Side-chain replacements in a nanobody against POP5

A tryptophan on a helix, with its broad ring available for hydrophobic packing, was the most distinctive residue of this site on the ribonuclease P/MRP protein subunit POP5 from Asterozoa. All structures and effects on binding described here came from a structure prediction model, and none was measured in a laboratory.

Target sequence: MVRIKNRYFLCELVFEDAVRRALMVGVQHLYSAVKDAVKEVHGDYGAAALAWGLNVKYLNPHTGVMLIRVRRQNQKILSTTLPFIKSVAGYPVTVRTLHISGTIRCCQKFLIKYNRRQLVVLLKQCKTKEERQQVKDSIRRCTLKPEEQEFGDGASSEDIATQS

Starting nanobody, numbered sequentially rather than by an antibody scheme: QVQLQESGGGLVQPGGSLRLSCAASGSIVGYLDVGWYRQAPGKQREPVAISRIGLPPLYAEPVKGRFTISRDNAQNKVYLQMNSLKPEDTAVYYCWLDDFFRDYESWGQGTQVTVSS

Predicted starting complex, target first:
């Protein structure tokens, strides 16, 4: 039996505003939104329970894909909280949980299947060859390869700037 | 795999100070969170202070205002400045590292801190 300490929530941020809003949002804003929502839904007890294990990474600001990590015992606190997140950095948002897993590798496997399915759906909606190529390129860029995941173009400087 | 080695523990009187140091065998910049845990006899290992990428440090309630975590990224070291020490702070202190994307953590061997008169 593998001892699984963590749960990873693969999530999609869907902003009501233009895609540019997602590029203005950094990991600090994502963490704050999750923490505030936990306090709203589960009080100070729930917020304290997640404080040590809660971590957030913004995988691709262009598609809104992110990971949230919590300790295994706190999975339900996070899963019941996510639907109540209504804004990030002041921008209206919907948080969709795509997959929950004990490992990043399982999240990567899911994301590959998800991207393939999304590619099929989005290609059926395309009317021109140019639209089809744009969809293919966008989905190809949405991947979980930690060594190659350099934080997308928009949000990565915020993640790096807080490191010494 | 990054290896961690603590130093700076010892015996100190209540009200005294100690500075713990943790040397890492590799770079601690980038996507690594680092910190300190402690374990008192008969108790579970508990977090004390964590320095997180992109976020403010976290401190356990009993140590807020008395302990300060810091990094020296050029030397790949993590420090815990412990002031106003109390007998309740007596424990083995462990340096800790967390690599989010590689889904692993690393621990030092621990250093004993004893606060008694």

That tryptophan, target W52, lay against binder P47, I50 and L58. In CDR2, R52 hydrogen-bonded to target Y31, and L55 rested on target Q28 and Y31. In CDR1, D33 hydrogen-bonded to target N55. In CDR3, D98 formed a salt bridge with target R69, while F100 sat among target Y8, N55, K57, L67, R69 and I104. Each variant was built on and compared with the best design so far, called the reference.

The R52Y/L55W variant was predicted to bind far less avidly than the reference. It exchanged both CDR2 side chains touching target Y31 for large aromatics. Lost hydrogen bonding or crowding may have been responsible, but the model found no reliable pose in which to check.

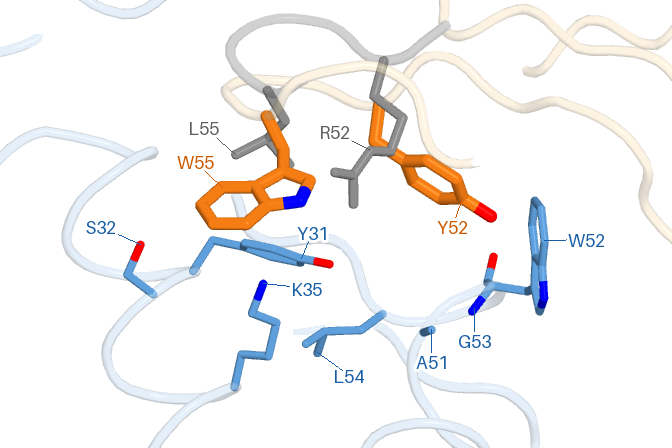
Binder R52Y/L55W laid onto the earlier pose near target Y31, K35 and W52, with old side chains gray, new ones orange and target residues blue. The close-ups each come from a single predicted structure, whose polar contacts are dashed; some don't hold up in repeat predictions, and the text doesn't count them.

If L55P/F101V were made, binding would probably be severely compromised. Binder L55 had lain against target Q28 and Y31, and F101 against target K57, L59 and I104. Both new residues had less reach, and proline also restricts the backbone, but the complex was too uncertain to show what replaced those contacts.

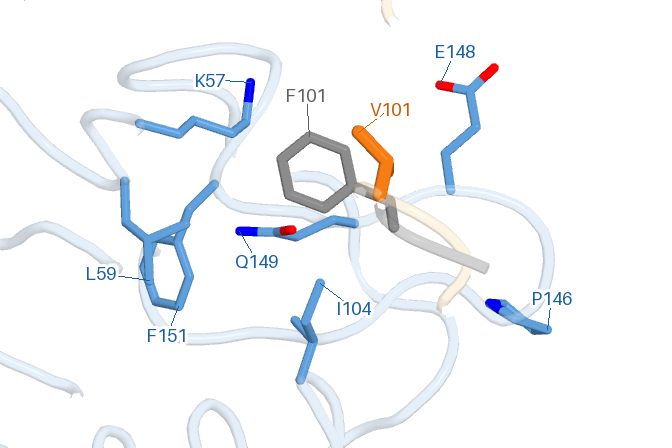
Binder F101V near target K57, L59 and I104.

The predicted affinity of R102P/D103S trailed far behind that of the reference. Binder R102 had no regular partner, whereas D103 had hydrogen-bonded to target Y8. No dependable pose emerged, so a stiffened loop and the loss of the carboxylate were both plausible causes.

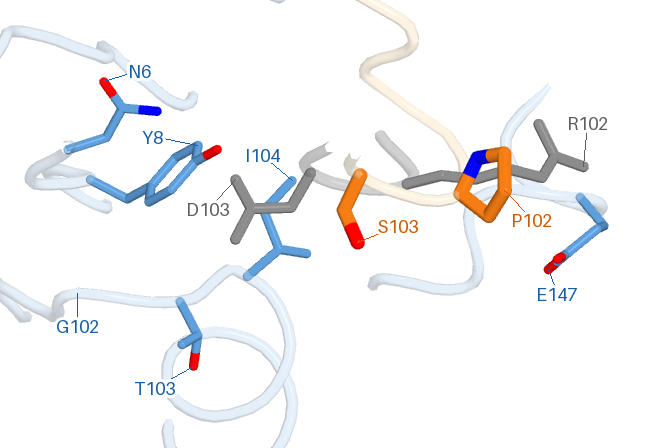
Binder R102P/D103S laid onto the earlier pose near target Y8, T103 and I104.

For Y31D/F101Y, the model returned greatly improved binding, and this variant became the reference. Binder Y31 had leaned on target F151, while D31 lay against target K57 and formed a salt bridge with it. Binder Y101 kept a ring on target K57 and L59 and traded I104 for F151. Pairing an acid with the lysine made chemical sense, although the gain could not be assigned to either replacement alone.

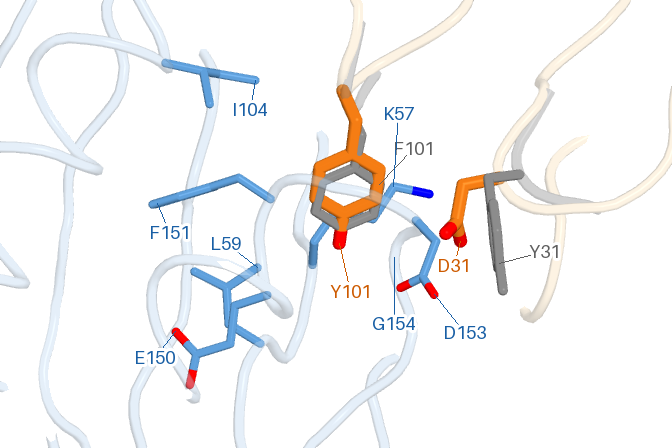
Binder Y31D/F101Y near target K57, L59, I104 and F151.

One would expect Y101F/D103E to bind more tightly than the reference, and it was carried forward with D31 retained. The restored F101 stayed on target K57 and L59 and met K145 instead of F151. Where D103 had hydrogen-bonded to target Y8, E103 lay along target Y8, T103 and I104 and hydrogen-bonded to the I104 backbone. Glutamate's extra methylene may have supplied the necessary reach. In this design, binder D31 also paired with target K145.

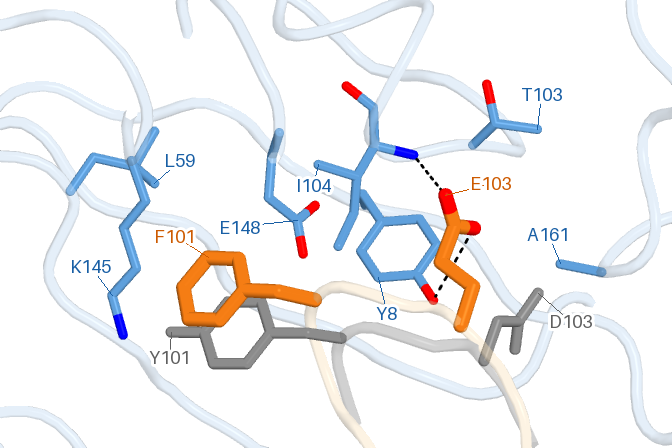
Binder Y101F/D103E near target Y8, L59, T103, I104 and K145.

Given L55R/Y104F, the variant was expected to fall short of the reference in binding. Binder L55 had covered target V27, Q28 and Y31, but R55 kept only Y31. Binder position 104 made no consistent contact with either ring, so the likelier cause was a charged side chain fitting this helical patch less well than leucine.

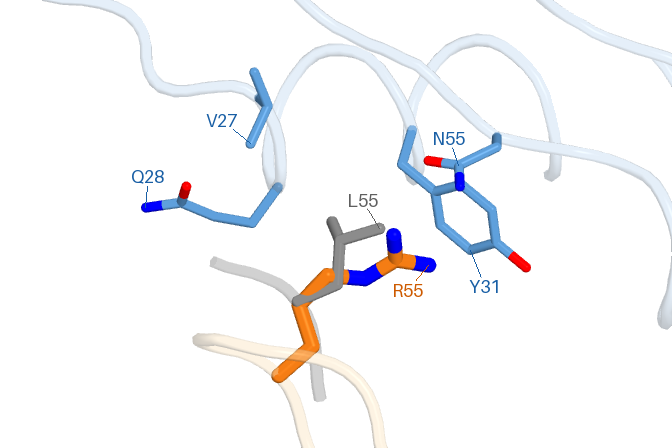
Binder L55R near target V27, Q28 and Y31.

The F101L/E103V variant was predicted to bind much less avidly than the reference. Binder L101 left target K57, L59 and K145 and only grazed I104. V103 still touched target Y8 and I104, but its side chain could not hydrogen-bond to the backbone. Both losses probably contributed.

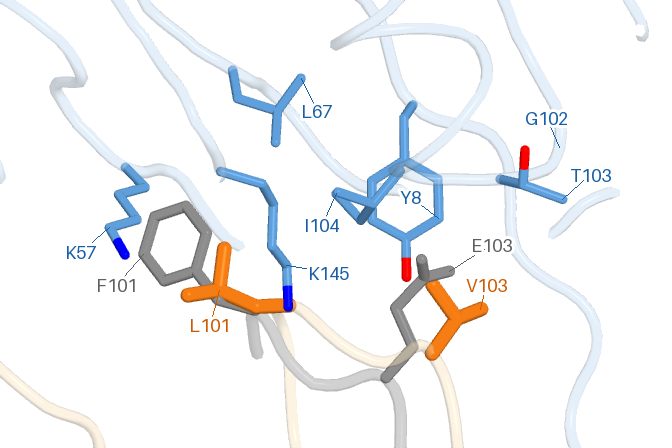
Binder F101L/E103V near target Y8, K57, I104 and K145.

If I50W/E103L were made, binding would be expected to suffer badly. Binder I50 had fitted against target W52, where a tryptophan might be too bulky, and leucine lacked the carboxylate that E103 had offered to the backbone of target I104. The nanobody could not be placed with confidence, leaving both explanations open.

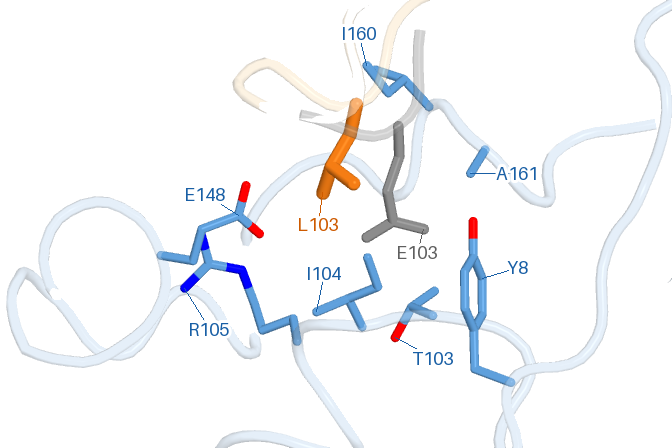
Binder E103L laid onto the earlier pose near target Y8, T103 and I104.

The computed affinity of L58N/Y59F roughly equalled that of the reference, which was kept. Binder N58 preserved leucine's contact with target W52 and added a hydrogen bond to the A51 backbone, while binder position 59 only brushed W52 before and after. Elsewhere, binder D33 took over from D31 in pairing with target K57, and binder R52 moved from target Y31 to the W52 backbone. These gains and losses apparently cancelled.

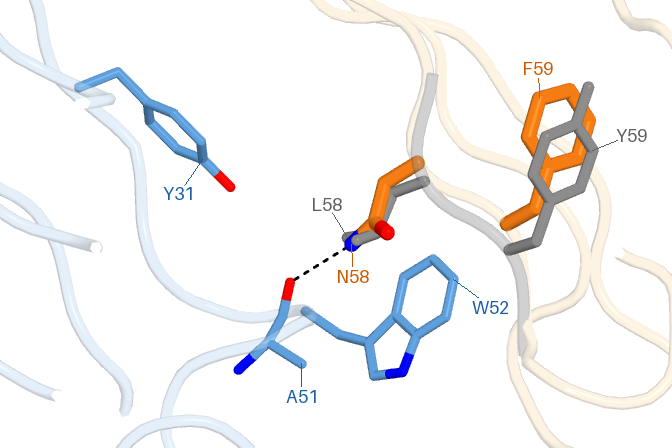
Binder L58N/Y59F near target Y31, A51 and W52.

For F101Q/E103I, the model returned impaired binding. The pose shifted, with Q101 hydrogen-bonding to target V56 and K57 in place of the ring's packing, and I103 touching target K57, I104 and L144 without glutamate's hydrogen bond. Binder Y37 picked up target I4 and R71, but binder D31, D33 and R52 lost their polar links. The new contacts seemed insufficient compensation.

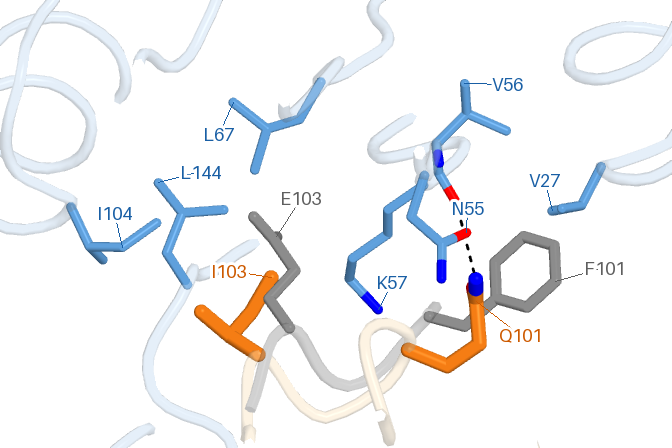
Binder F101Q/E103I near target V56, K57, I104 and L144, with the old binder laid onto the new pose.

One would expect D31N/G54N to bind about as tightly as the reference, and it was not carried forward. Binder N31 gave up the salt bridges to target K57 and K145 and rested on F151, while N54, like the glycine, only skimmed the target. This suggested that a charge at binder position 31 was dispensable, at least alongside N54.

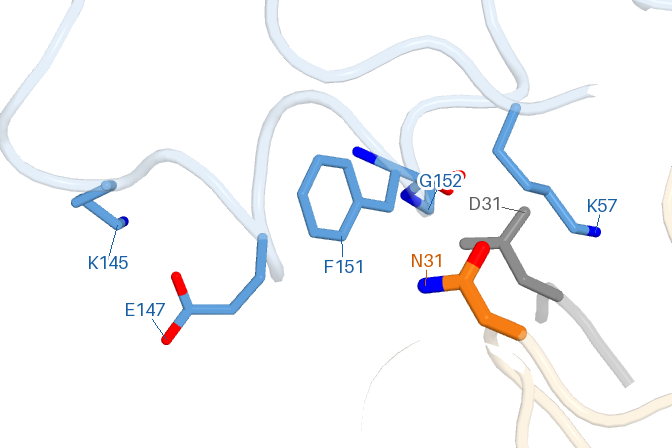
Binder D31N near target K57, K145 and F151.

Given D31I/R102T, the variant was expected to fall far short of the reference in binding. Isoleucine put a branched hydrocarbon where aspartate had met target K57 and K145, perhaps a harsher change than asparagine. However, no trustworthy pose was found, and binder R102 could have mattered to the loop despite lacking a steady target contact.

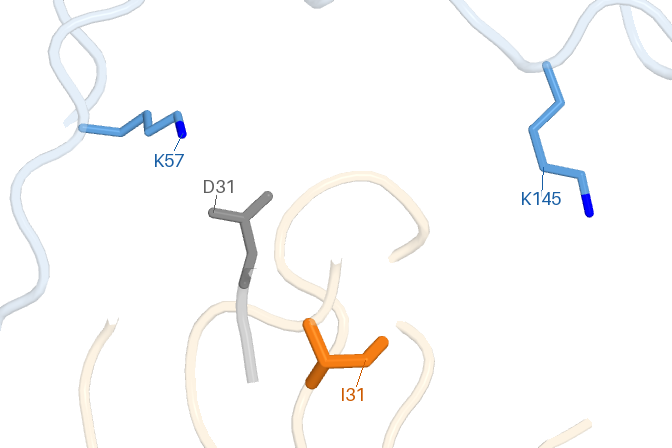
Binder D31I near target K57 and K145.

The L55W/F101M variant was predicted to bind far less avidly than the reference. Binder W55 kept target Q28 and Y31 but lost V27, and M101 moved from target K57, L59 and K145 to I104. Binder G54 gained a backbone hydrogen bond to target Q28, while binder R52 lost its hold on target Y31. The tryptophan may have disturbed CDR2, and methionine, like leucine, did not reproduce the ring's contacts.

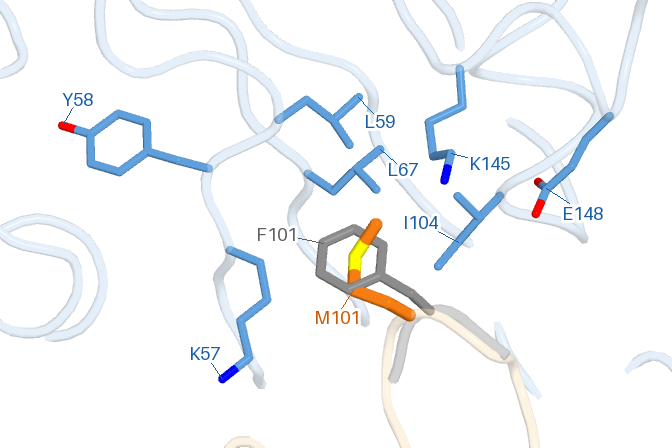
Binder F101M near target K57, L59, I104 and K145.

If L58I/D98R were made, binding would be expected to weaken severely. The variant gave no credible pose to inspect. Isoleucine was a modest change beside target W52, whereas D98R put a positive charge where an acid had paired with target R69. Repulsion was the more plausible cause, though it was not tested separately.

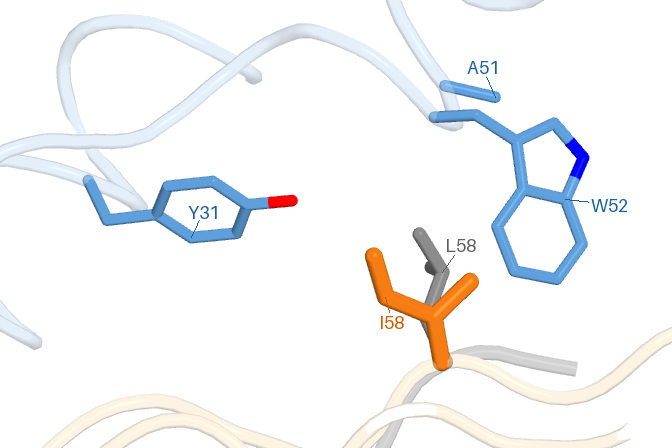
Binder L58I near target Y31, A51 and W52.

The modelled affinity of L58F/F100L lagged far behind that of the reference, and the new contacts could not be determined. Leucine may have underfilled the space that binder F100 occupied between target Y8, K57, L67 and their neighbours. A larger residue against target W52 could also have hurt.

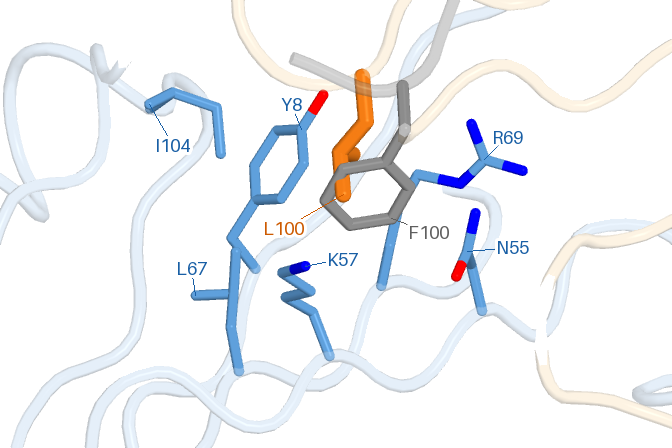
Binder F100L among target Y8, N55, K57, L67, R69 and I104.

For D33Q/F100D, the model indicated impaired binding. Binder Q33 lost the hydrogen bond to target N55, only brushing it and R69. D100 hydrogen-bonded to target Y8 and formed salt bridges with K57 and R69, but gave up L67 and I104. The pose moved, taking binder F101 off target K57 and breaking the bond from E103 to the target backbone. Even with new contacts to target R105 and K5, charge pairing apparently failed to repay these losses.

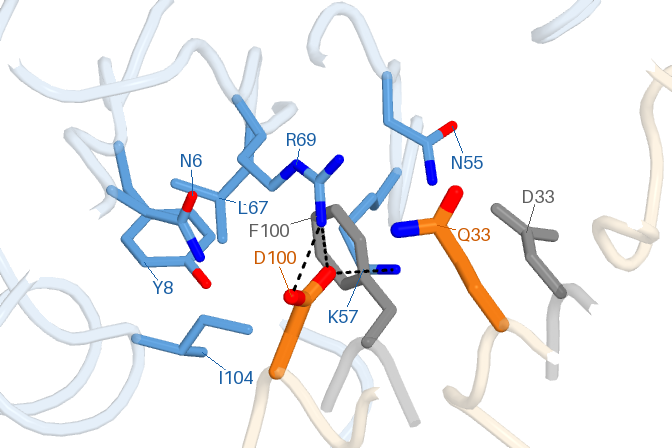
Binder D33Q/F100D near target Y8, N55, K57 and R69.

The best design overall was the starting nanobody with Y31D/D103E, position 101 having returned to phenylalanine. It was predicted to bind far better than the start, with a confidently modelled interface.

Final sequence: QVQLQESGGGLVQPGGSLRLSCAASGSIVGDLDVGWYRQAPGKQREPVAISRIGLPPLYAEPVKGRFTISRDNAQNKVYLQMNSLKPEDTAVYYCWLDDFFREYESWGQGTQVTVSS

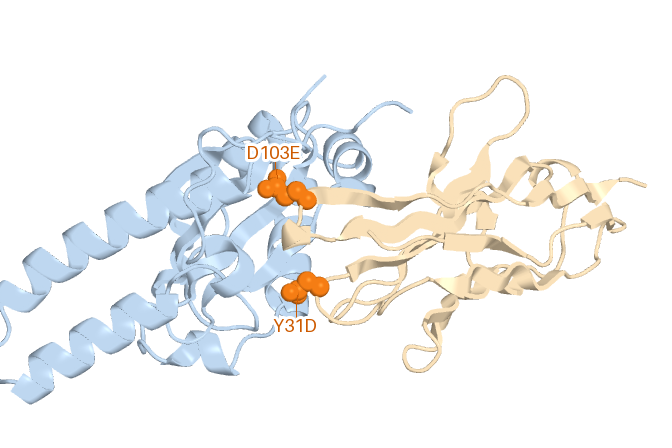
The whole final complex, with the target pale blue, the binder pale orange and the changed binder side chains, D31 and E103, as orange spheres.

The predictions favored a CDR3 that combined rings with acids: F100 among target Y8, K57, L67 and I104, phenylalanine or tyrosine at 101 against target K57 and L59, D98 opposite target R69, and E103 reaching the backbone of target I104. In CDR1, they favored a small polar residue at 31, either aspartate or asparagine, with D33 beside target N55. On the helices, the preferred binder kept R52 and L55 on target Y31 and surrounded target W52 with P47, I50, L58 and A60, although asparagine was tolerated at 58.

Because replacements always came in pairs, these individual preferences remained inferences. With that caution, the predictions argued against non-aromatic residues at binder positions 100 and 101, a positive charge at 98, serine or aliphatic residues at 103, any tested departure from leucine at 55, and bulky aromatics at 50, 52 or 58.